The target is a polymerase beta nucleotidyltransferase domain-containing protein from Bacteroidota.

Target sequence: MVIKENYCRAEEIGLSNEDLNKIRLVFTSFSKIEQVLLYGSRAKGSAKTYSDIDITLIGDYLDLNTKYNLDLALDDLYLPYTFDISIFSNIDNPDLLSHIERMGKLLYTI

Starting antibody Fv, numbered sequentially along each chain: VH: QVQLQESGPGLVKPSQTLSLTCSFSGFSLTGLLEAVGWIRQPSGKGLEWLAHIYGGGDTAYNPSLKSRLTISKDTSKNQVSLKITSVTAADTAVYFCARVVIVKLEKNSWGQGTLVTVSS VL: DIQMTQSTSSLSASVGDRVTITCRASQSIYDYLNWYQQKPGKAVKLLIYWASSLQSGVPSRFSGSGSGTDYTLTISSLQQEDFATYFCQQVFSNQWTFGQGTKLEIK

In silico complex, binder last:
Amino acid sequence: MVIKENYCRAEEIGLSNEDLNKIRLVFTSFSKIEQVLLYGSRAKGSAKTYSDIDITLIGDYLDLNTKYNLDLALDDLYLPYTFDISIFSNIDNPDLLSHIERMGKLLYTI
Amino acid sequence: QVQLQESGPGLVKPSQTLSLTCSFSGFSLTGLLEAVGWIRQPSGKGLEWLAHIYGGGDTAYNPSLKSRLTISKDTSKNQVSLKITSVTAADTAVYFCARVVIVKLEKNSWGQGTLVTVSS
Amino acid sequence: DIQMTQSTSSLSASVGDRVTITCRASQSIYDYLNWYQQKPGKAVKLLIYWASSLQSGVPSRFSGSGSGTDYTLTISSLQQEDFATYFCQQVFSNQWTFGQGTKLEIK
């Protein structure tokens, strides 16, 4: 389990404070989500204005229904971003796991 | 226009189960970011959040009361219900229901409240 | 669990005064804070959402400010109808915790 202690700032990941605040609020409505980590270009600081938001979900009871409903809820924000959502425990790619551990940024924790 | 109305028994005896119903109009509780919750206020005291339920069915409970609380919804009737088991005099309060849309907080709406007295 | 503290339980003021009511969170809540007004026998009224955004129909003499853990409701020129109890509420977590309330009384 990758543990991050402090929430990332909006400017670090190329988002406005308003957009980041709305995204975080969506996670609060999903009791099975224990943490959300950001990775990819936004975590590396190389994101463009509308780069994908790459996130991985951490929690003991996550399933595909949680992932689908989260995707729908994030779409309801009407933000100009595409979310790429994965469940951390399902990731087998060692290069991706290494990237998340090295560069991952905390978006949400219970 | 959004309206919420609480209904309850008025008087409940100690050890019984308190049942409350929130009937609402002007929205259907189907949105994943939309919730209806319960807040209570004992006389002369502050506001205490009890529980809420989202349009997708997910729930949250006040940890200090969780073993005694059950929240549920009936989407076809536009109703949200709260049950509180094993009531005591400490459960005497005005009970409010409220709508919250978690990313559009300006959409919050409260009912007028209903008094429930727990007395032998 | 996030605790919300309103350190002042009651406050006396006169019509025309500038009044400040404070609210402190036990951890950062990132502006996910509402302010409510409650008068005896009346419905709870939302005044401020997102820490600083004024609800429709609320007079402009009300304003909210703050960030992180420390938040403030200000009434710039107190009116007779503003004597009430004011509550803060955090909505950052899935536990919608209220402050204890601050009663604003006529001096």

All structures and binding outcomes here come from prediction, and none has been measured.

## Candidate 1: light-chain W50L

Q: What happens when light-chain W50L replaces a broad aromatic ring in CDR-L2 with leucine?

A: Predicted binding is essentially unchanged. Tryptophan lies against target N21, K22 and L25, whereas leucine finds no lasting contact. Light-chain N94 meanwhile settles against target T28, which may offset the loss. The starting design stays in place.

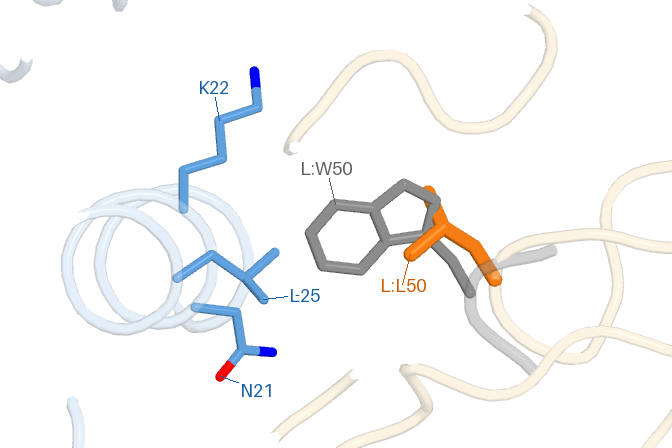
Light-chain W50L beside target N21, K22 and L25, with the old side chain gray, the new one orange and target residues blue. Throughout, dashed lines are the polar contacts of just the one model drawn; the text counts only contacts that most of the models share.

## Candidate 2: light-chain N94R

Q: How does the long, positively charged side chain of light-chain N94R fare in CDR-L3?

A: Predicted binding is improved. Arginine keeps asparagine's hydrogen bond to the backbone of target T28 and also rests against target T28 and S31. Its length probably lets it cover more surface while still making the bond. This becomes the best design so far.

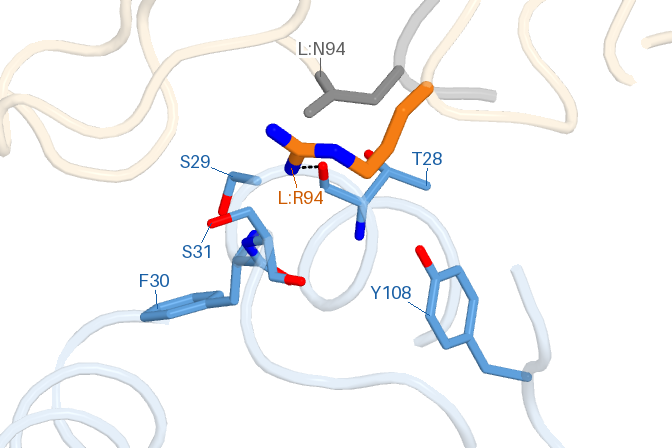
Light-chain N94R with target T28, S29, F30, S31 and Y108.

## Candidate 3: light-chain R94P

Q: What if light-chain R94P puts a rigid proline at that position?

A: The modelled interaction gets weaker. Proline still touches target T28 but gives up the hydrogen bond to its backbone and the contact with target S31. Proline has no hydrogen-bond donor and little reach, which plausibly explains both losses. Arginine stays.

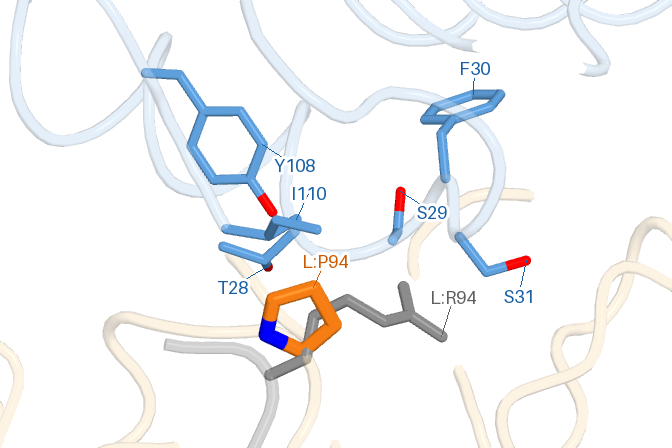
Light-chain R94P near target T28 through S31, Y108 and I110.

## Candidate 4: heavy-chain I102L

Q: Heavy-chain I102L moves the branch point of a hydrophobic side chain in CDR-H3. Does that matter?

A: Predicted binding stays about the same. Isoleucine only grazes target L25, V26, T28 and S29, while leucine makes steadier contact with L25. Two leucines are a natural hydrophobic match, but the pairing brings no clear advantage here, and isoleucine is retained.

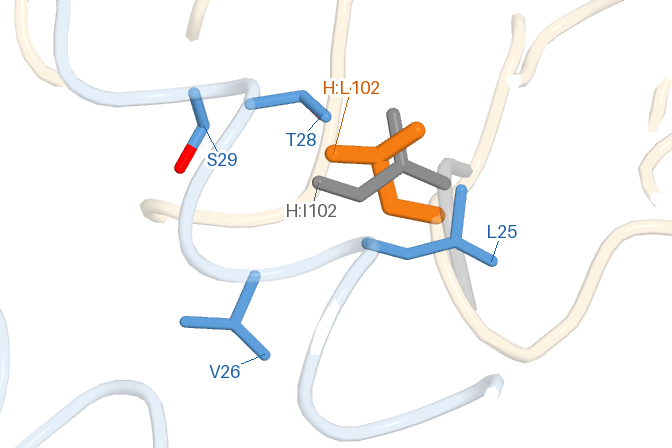
Heavy-chain I102L with target L25, V26, T28 and S29.

## Candidate 5: heavy-chain D58N

Q: What follows when heavy-chain D58N removes a negative charge from CDR-H2 while keeping the side chain's size?

A: Predicted binding is reduced. Aspartate sits against target S31 and hydrogen-bonds to its backbone and side chain. Asparagine instead contacts target S29 and bonds to that backbone, while light-chain R94 gains a bond to the backbone of target F30.

Aspartate's carboxylate is well suited to accepting bonds from a serine's backbone NH and hydroxyl together, and the new contacts apparently cannot replace that arrangement. The mutation is dropped.

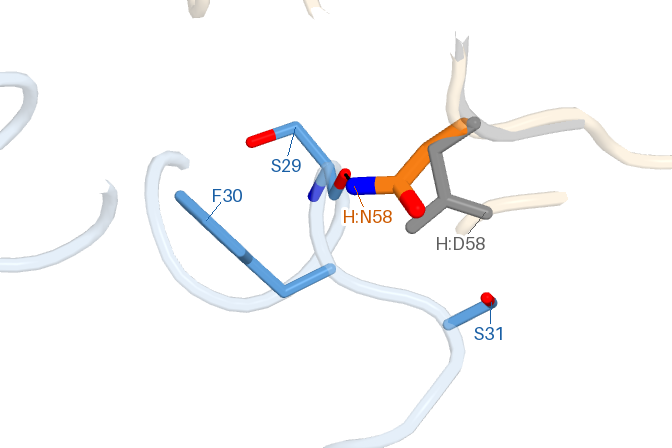
Heavy-chain D58N beside target S29, F30 and S31.

## Candidate 6: light-chain R94Y

Q: How does CDR-L3 respond to the aromatic ring of light-chain R94Y?

A: The predicted effect is strongly negative. Arginine bonds to the backbone of target T28 and lies along T28 and S31, but the tyrosine variant cannot be placed reliably. A stiff ring may be unable to follow arginine's flexible path, though there are no dependable new contacts to confirm this. Arginine is kept.

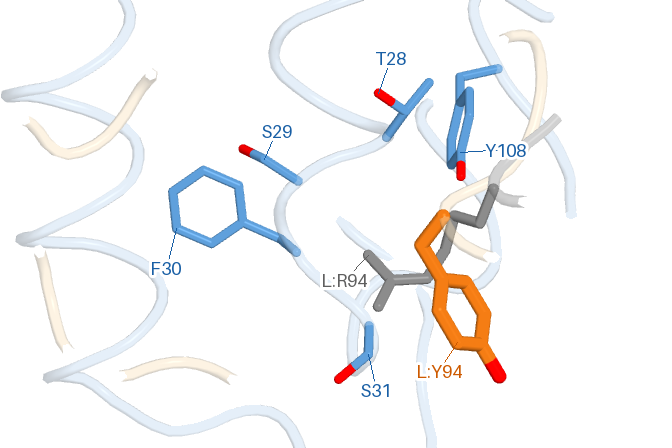
Light-chain R94Y with target T28 through S31 and Y108.

## Candidate 7: light-chain F92W

Q: What does enlarging a CDR-L3 ring through light-chain F92W do?

A: It leaves predicted binding roughly unchanged. Phenylalanine contacts target Y7, while tryptophan leans on target R24. Elsewhere, heavy-chain V103 loses touch with target K22, and light-chain W50 with target L25. The larger ring seems to rearrange the interface without net benefit, so phenylalanine remains.

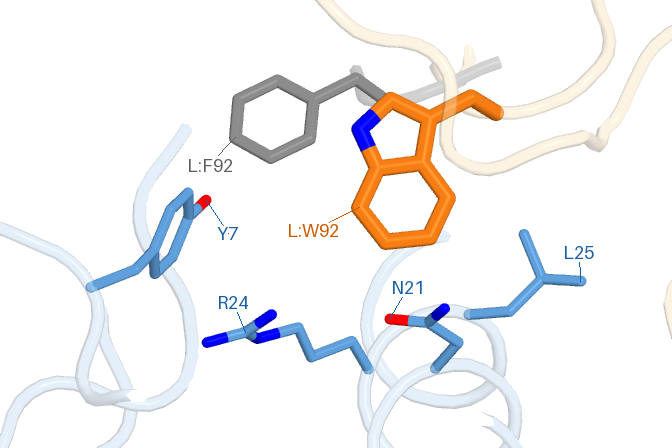
Light-chain F92W among target Y7, N21, R24 and L25.

## Candidate 8: light-chain Y30F

Q: Light-chain Y30F takes the hydroxyl off a CDR-L1 tyrosine. What is the result?

A: Predicted binding is stronger. Either ring rests against target Y7, and heavy-chain I102 now engages target L25 as well. A less polar ring may sit more comfortably here, although the unchanged local contact does not itself explain the gain. The mutation joins light-chain N94R in the best design so far.

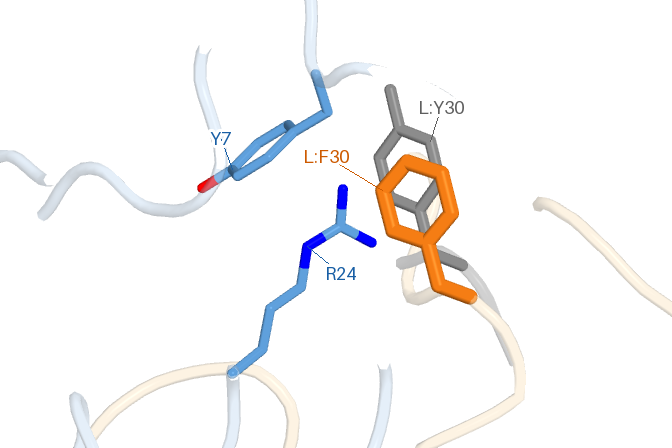
Light-chain Y30F next to target Y7 and R24.

## Candidate 9: heavy-chain K104N

Q: What comes of heavy-chain K104N, which exchanges a positive charge in CDR-H3 for a shorter, neutral amide?

A: The predicted effect is about neutral. Neither lysine nor asparagine holds a consistent contact with the target, which is probably why the change in charge and length matters so little. The mutation is not carried forward.

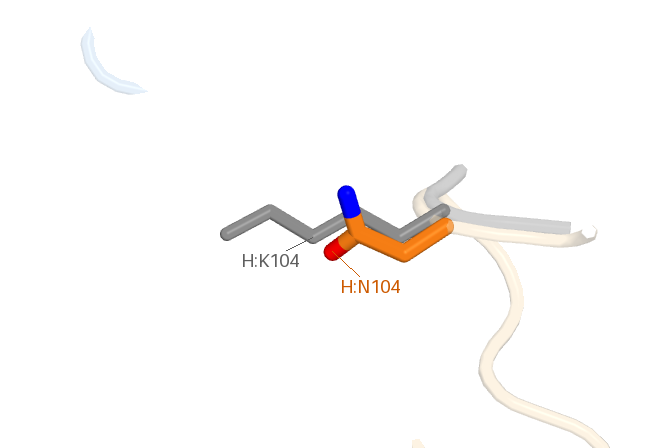
Heavy-chain K104N, with no target residue near enough to be drawn.

## Candidate 10: heavy-chain D58L

Q: How does the design fare when heavy-chain D58L makes this CDR-H2 position hydrophobic?

A: The modelled interaction gets much weaker. Leucine has a branched shape like aspartate's, but its side chain cannot hydrogen-bond to target S31. Losing that polar match is a likely cause, though the variant's placement is too uncertain to reveal its contacts. Aspartate stays.

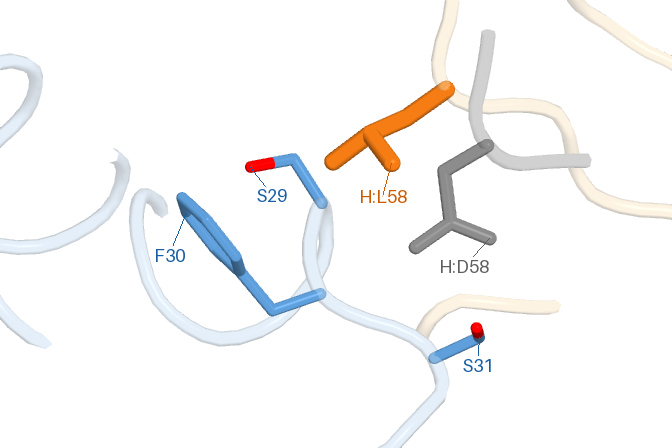
Heavy-chain D58L with target S29, F30 and S31.

## Candidate 11: light-chain R94T

Q: What about a short, polar side chain in CDR-L3, through light-chain R94T?

A: Predicted binding is greatly reduced. Threonine still meets target T28, but lacks arginine's hydrogen bond to that backbone and its contact with target S31. Heavy-chain D58 also fits less closely against S31. Polarity alone seems insufficient without the reach to use it, and arginine is retained.

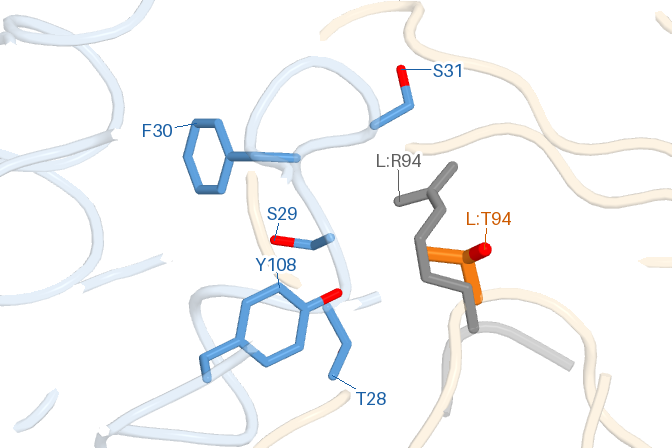
Light-chain R94T near target T28 through S31 and Y108.

## Candidate 12: heavy-chain D58S

Q: Heavy-chain D58S offers a small hydroxyl in place of the CDR-H2 carboxylate. How does it compare?

A: Predicted binding is far weaker. Serine bonds to the backbone of target S29 and S31, but loses aspartate's bond to the S31 side chain and its snug fit there. As with asparagine, backbone bonds alone appear to be a poor substitute for a charged group that also holds the target's hydroxyl. The mutation is set aside.

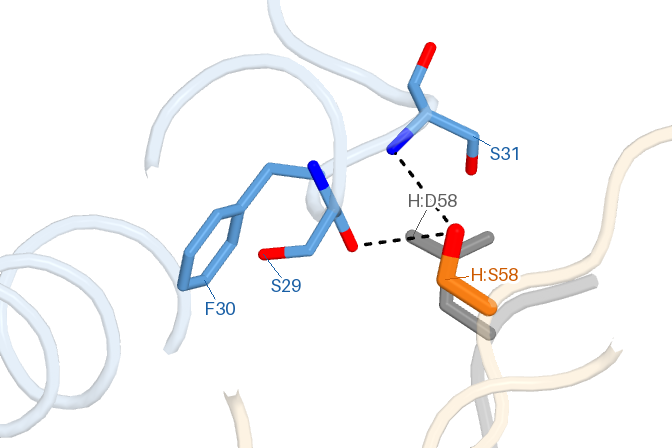
Heavy-chain D58S beside target S29, F30 and S31.

## Candidate 13: light-chain Y32A

Q: What happens when light-chain Y32A cuts a CDR-L1 side chain down to a methyl group?

A: Predicted binding is greatly improved. Tyrosine hydrogen-bonds to the backbone and side chain of target N21 and presses against N21 and L25. Alanine keeps only the L25 contact. Elsewhere, heavy-chain L105 now reaches target L25 and light-chain F92 reaches target Y108, while heavy-chain L32 parts from target A73 and heavy-chain D58 sits less tightly against target S31.

The bulky tyrosine may have been holding neighbouring loops away from the target, in which case even a well-connected residue can limit the overall fit. This candidate becomes the best design so far.

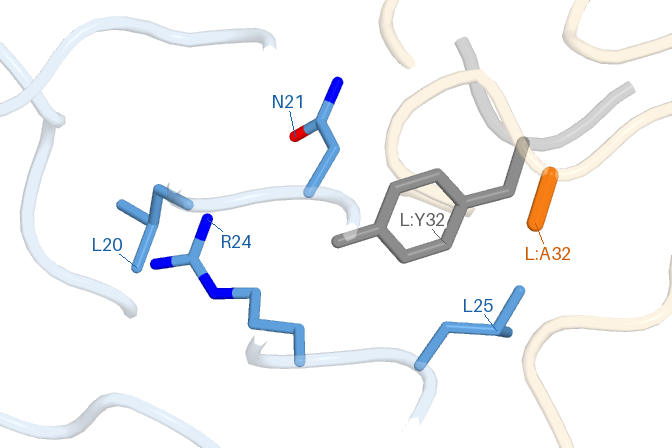
Light-chain Y32A with target L20, N21, R24 and L25.

## Candidate 14: heavy-chain Y54S

Q: Heavy-chain Y54S shrinks a tyrosine in CDR-H2. What is the effect there?

A: The modelled interaction is about as strong as before. The ring's contact with target S29 disappears and serine forms no stable replacement, while heavy-chain D58 regains its close fit against target S31. The ring therefore seems dispensable, but removing it offers no gain, and tyrosine stays.

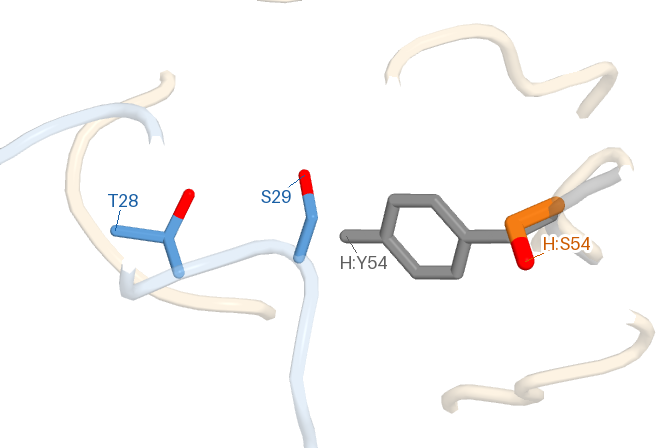
Heavy-chain Y54S near target T28 and S29.

## Candidate 15: light-chain F30M

Q: How does light-chain F30M, trading a CDR-L1 ring for a flexible hydrophobic chain, turn out?

A: The predicted effect is negative. Methionine preserves the contact with target Y7 and the hydrogen bond from its own backbone to target N21, but loses phenylalanine's contact with target R24. Heavy-chain L105 also lets go of target L25, and light-chain F92 of target Y108.

In exchange, heavy-chain L32 touches target A73, heavy-chain Y54 bonds to the backbone of target T28, and heavy-chain D58 nestles against target S31. These gains apparently fall short, suggesting that a flat ring spanning target Y7 and R24 seats the binder better. Phenylalanine is kept.

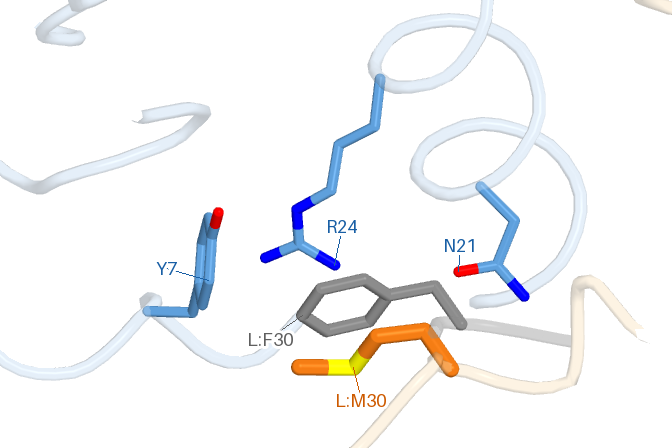
Light-chain F30M among target Y7, N21 and R24.

## Candidate 16: heavy-chain Y54F

Q: What if heavy-chain Y54F keeps the CDR-H2 ring and removes its hydroxyl?

A: Predicted binding is effectively unchanged. Phenylalanine lies against target S29 as tyrosine does, and heavy-chain D58 fits more closely against target S31. The hydroxyl makes no bond to the target in the best design so far, which may explain the tolerance. The mutation is not adopted.

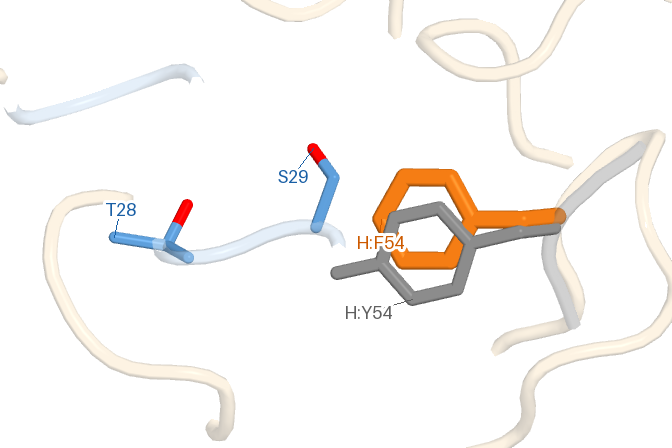
Heavy-chain Y54F with target T28 and S29.

## Candidate 17: light-chain R94Y

Q: How does light-chain R94Y fare in CDR-L3 now that light-chain Y30F/Y32A is present?

A: Predicted binding is weaker. Tyrosine only brushes target T28, giving up arginine's hydrogen bond to that backbone and its contact with target S31. The penalty is smaller than in candidate 6, so the surrounding sequence may affect its size, but arginine is preferred in both settings and stays.

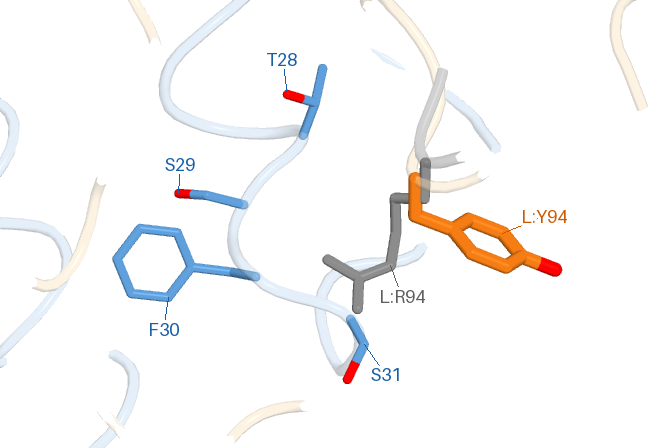
Light-chain R94Y beside target T28, S29, F30 and S31.

## The best design overall

Candidate 13, carrying light-chain Y30F/Y32A/N94R, ranks highest. Its predicted binding is much stronger than the starting design's, and its interface is modelled with confidence.

Final sequence: VH: QVQLQESGPGLVKPSQTLSLTCSFSGFSLTGLLEAVGWIRQPSGKGLEWLAHIYGGGDTAYNPSLKSRLTISKDTSKNQVSLKITSVTAADTAVYFCARVVIVKLEKNSWGQGTLVTVSS VL: DIQMTQSTSSLSASVGDRVTITCRASQSIFDALNWYQQKPGKAVKLLIYWASSLQSGVPSRFSGSGSGTDYTLTISSLQQEDFATYFCQQVFSRQWTFGQGTKLEIK

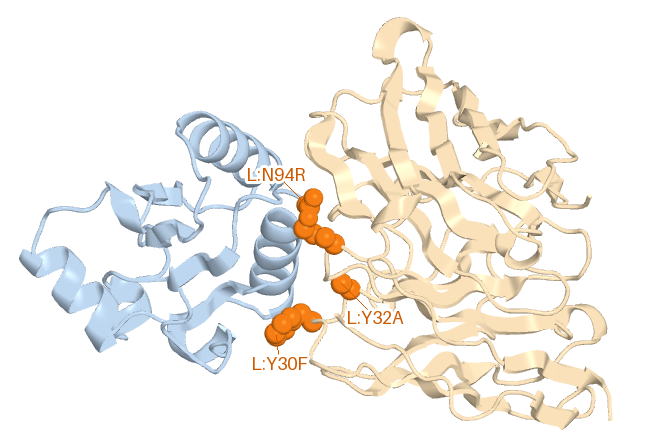
The whole final complex, with the target pale blue, the binder pale orange and the side chains of light-chain Y30F/Y32A/N94R as orange spheres.

## What this target wants from a binder

Along target T28 to S31, the predictions favor specific polar partners. Heavy-chain D58 supplies a carboxylate that holds the backbone and side chain of target S31. Light-chain R94 supplies a long, flexible donor that bonds to the backbone of target T28 and extends to S31.

Around target L25, they favor a hydrophobic cluster of heavy-chain I102, V103 and L105 with light-chain A32 and W50, where the small alanine does far better than tyrosine. Nearby, phenylalanine is the preferred residue tried at light-chain position 30, spanning target Y7 and R24. Light-chain F92 covers target R24, T28 and Y108. Heavy-chain L32 meets target N69 and heavy-chain L33 meets target V26 and A73, though no candidate tests either leucine.

The substitutions tried at light-chain 50 and 92 and heavy-chain 54, 102 and 104 make little predicted difference. The predictions argue against asparagine, serine or leucine at heavy-chain 58, against proline, threonine or tyrosine at light-chain 94, against methionine at light-chain 30, and against keeping tyrosine at light-chain 32 merely because it makes hydrogen bonds.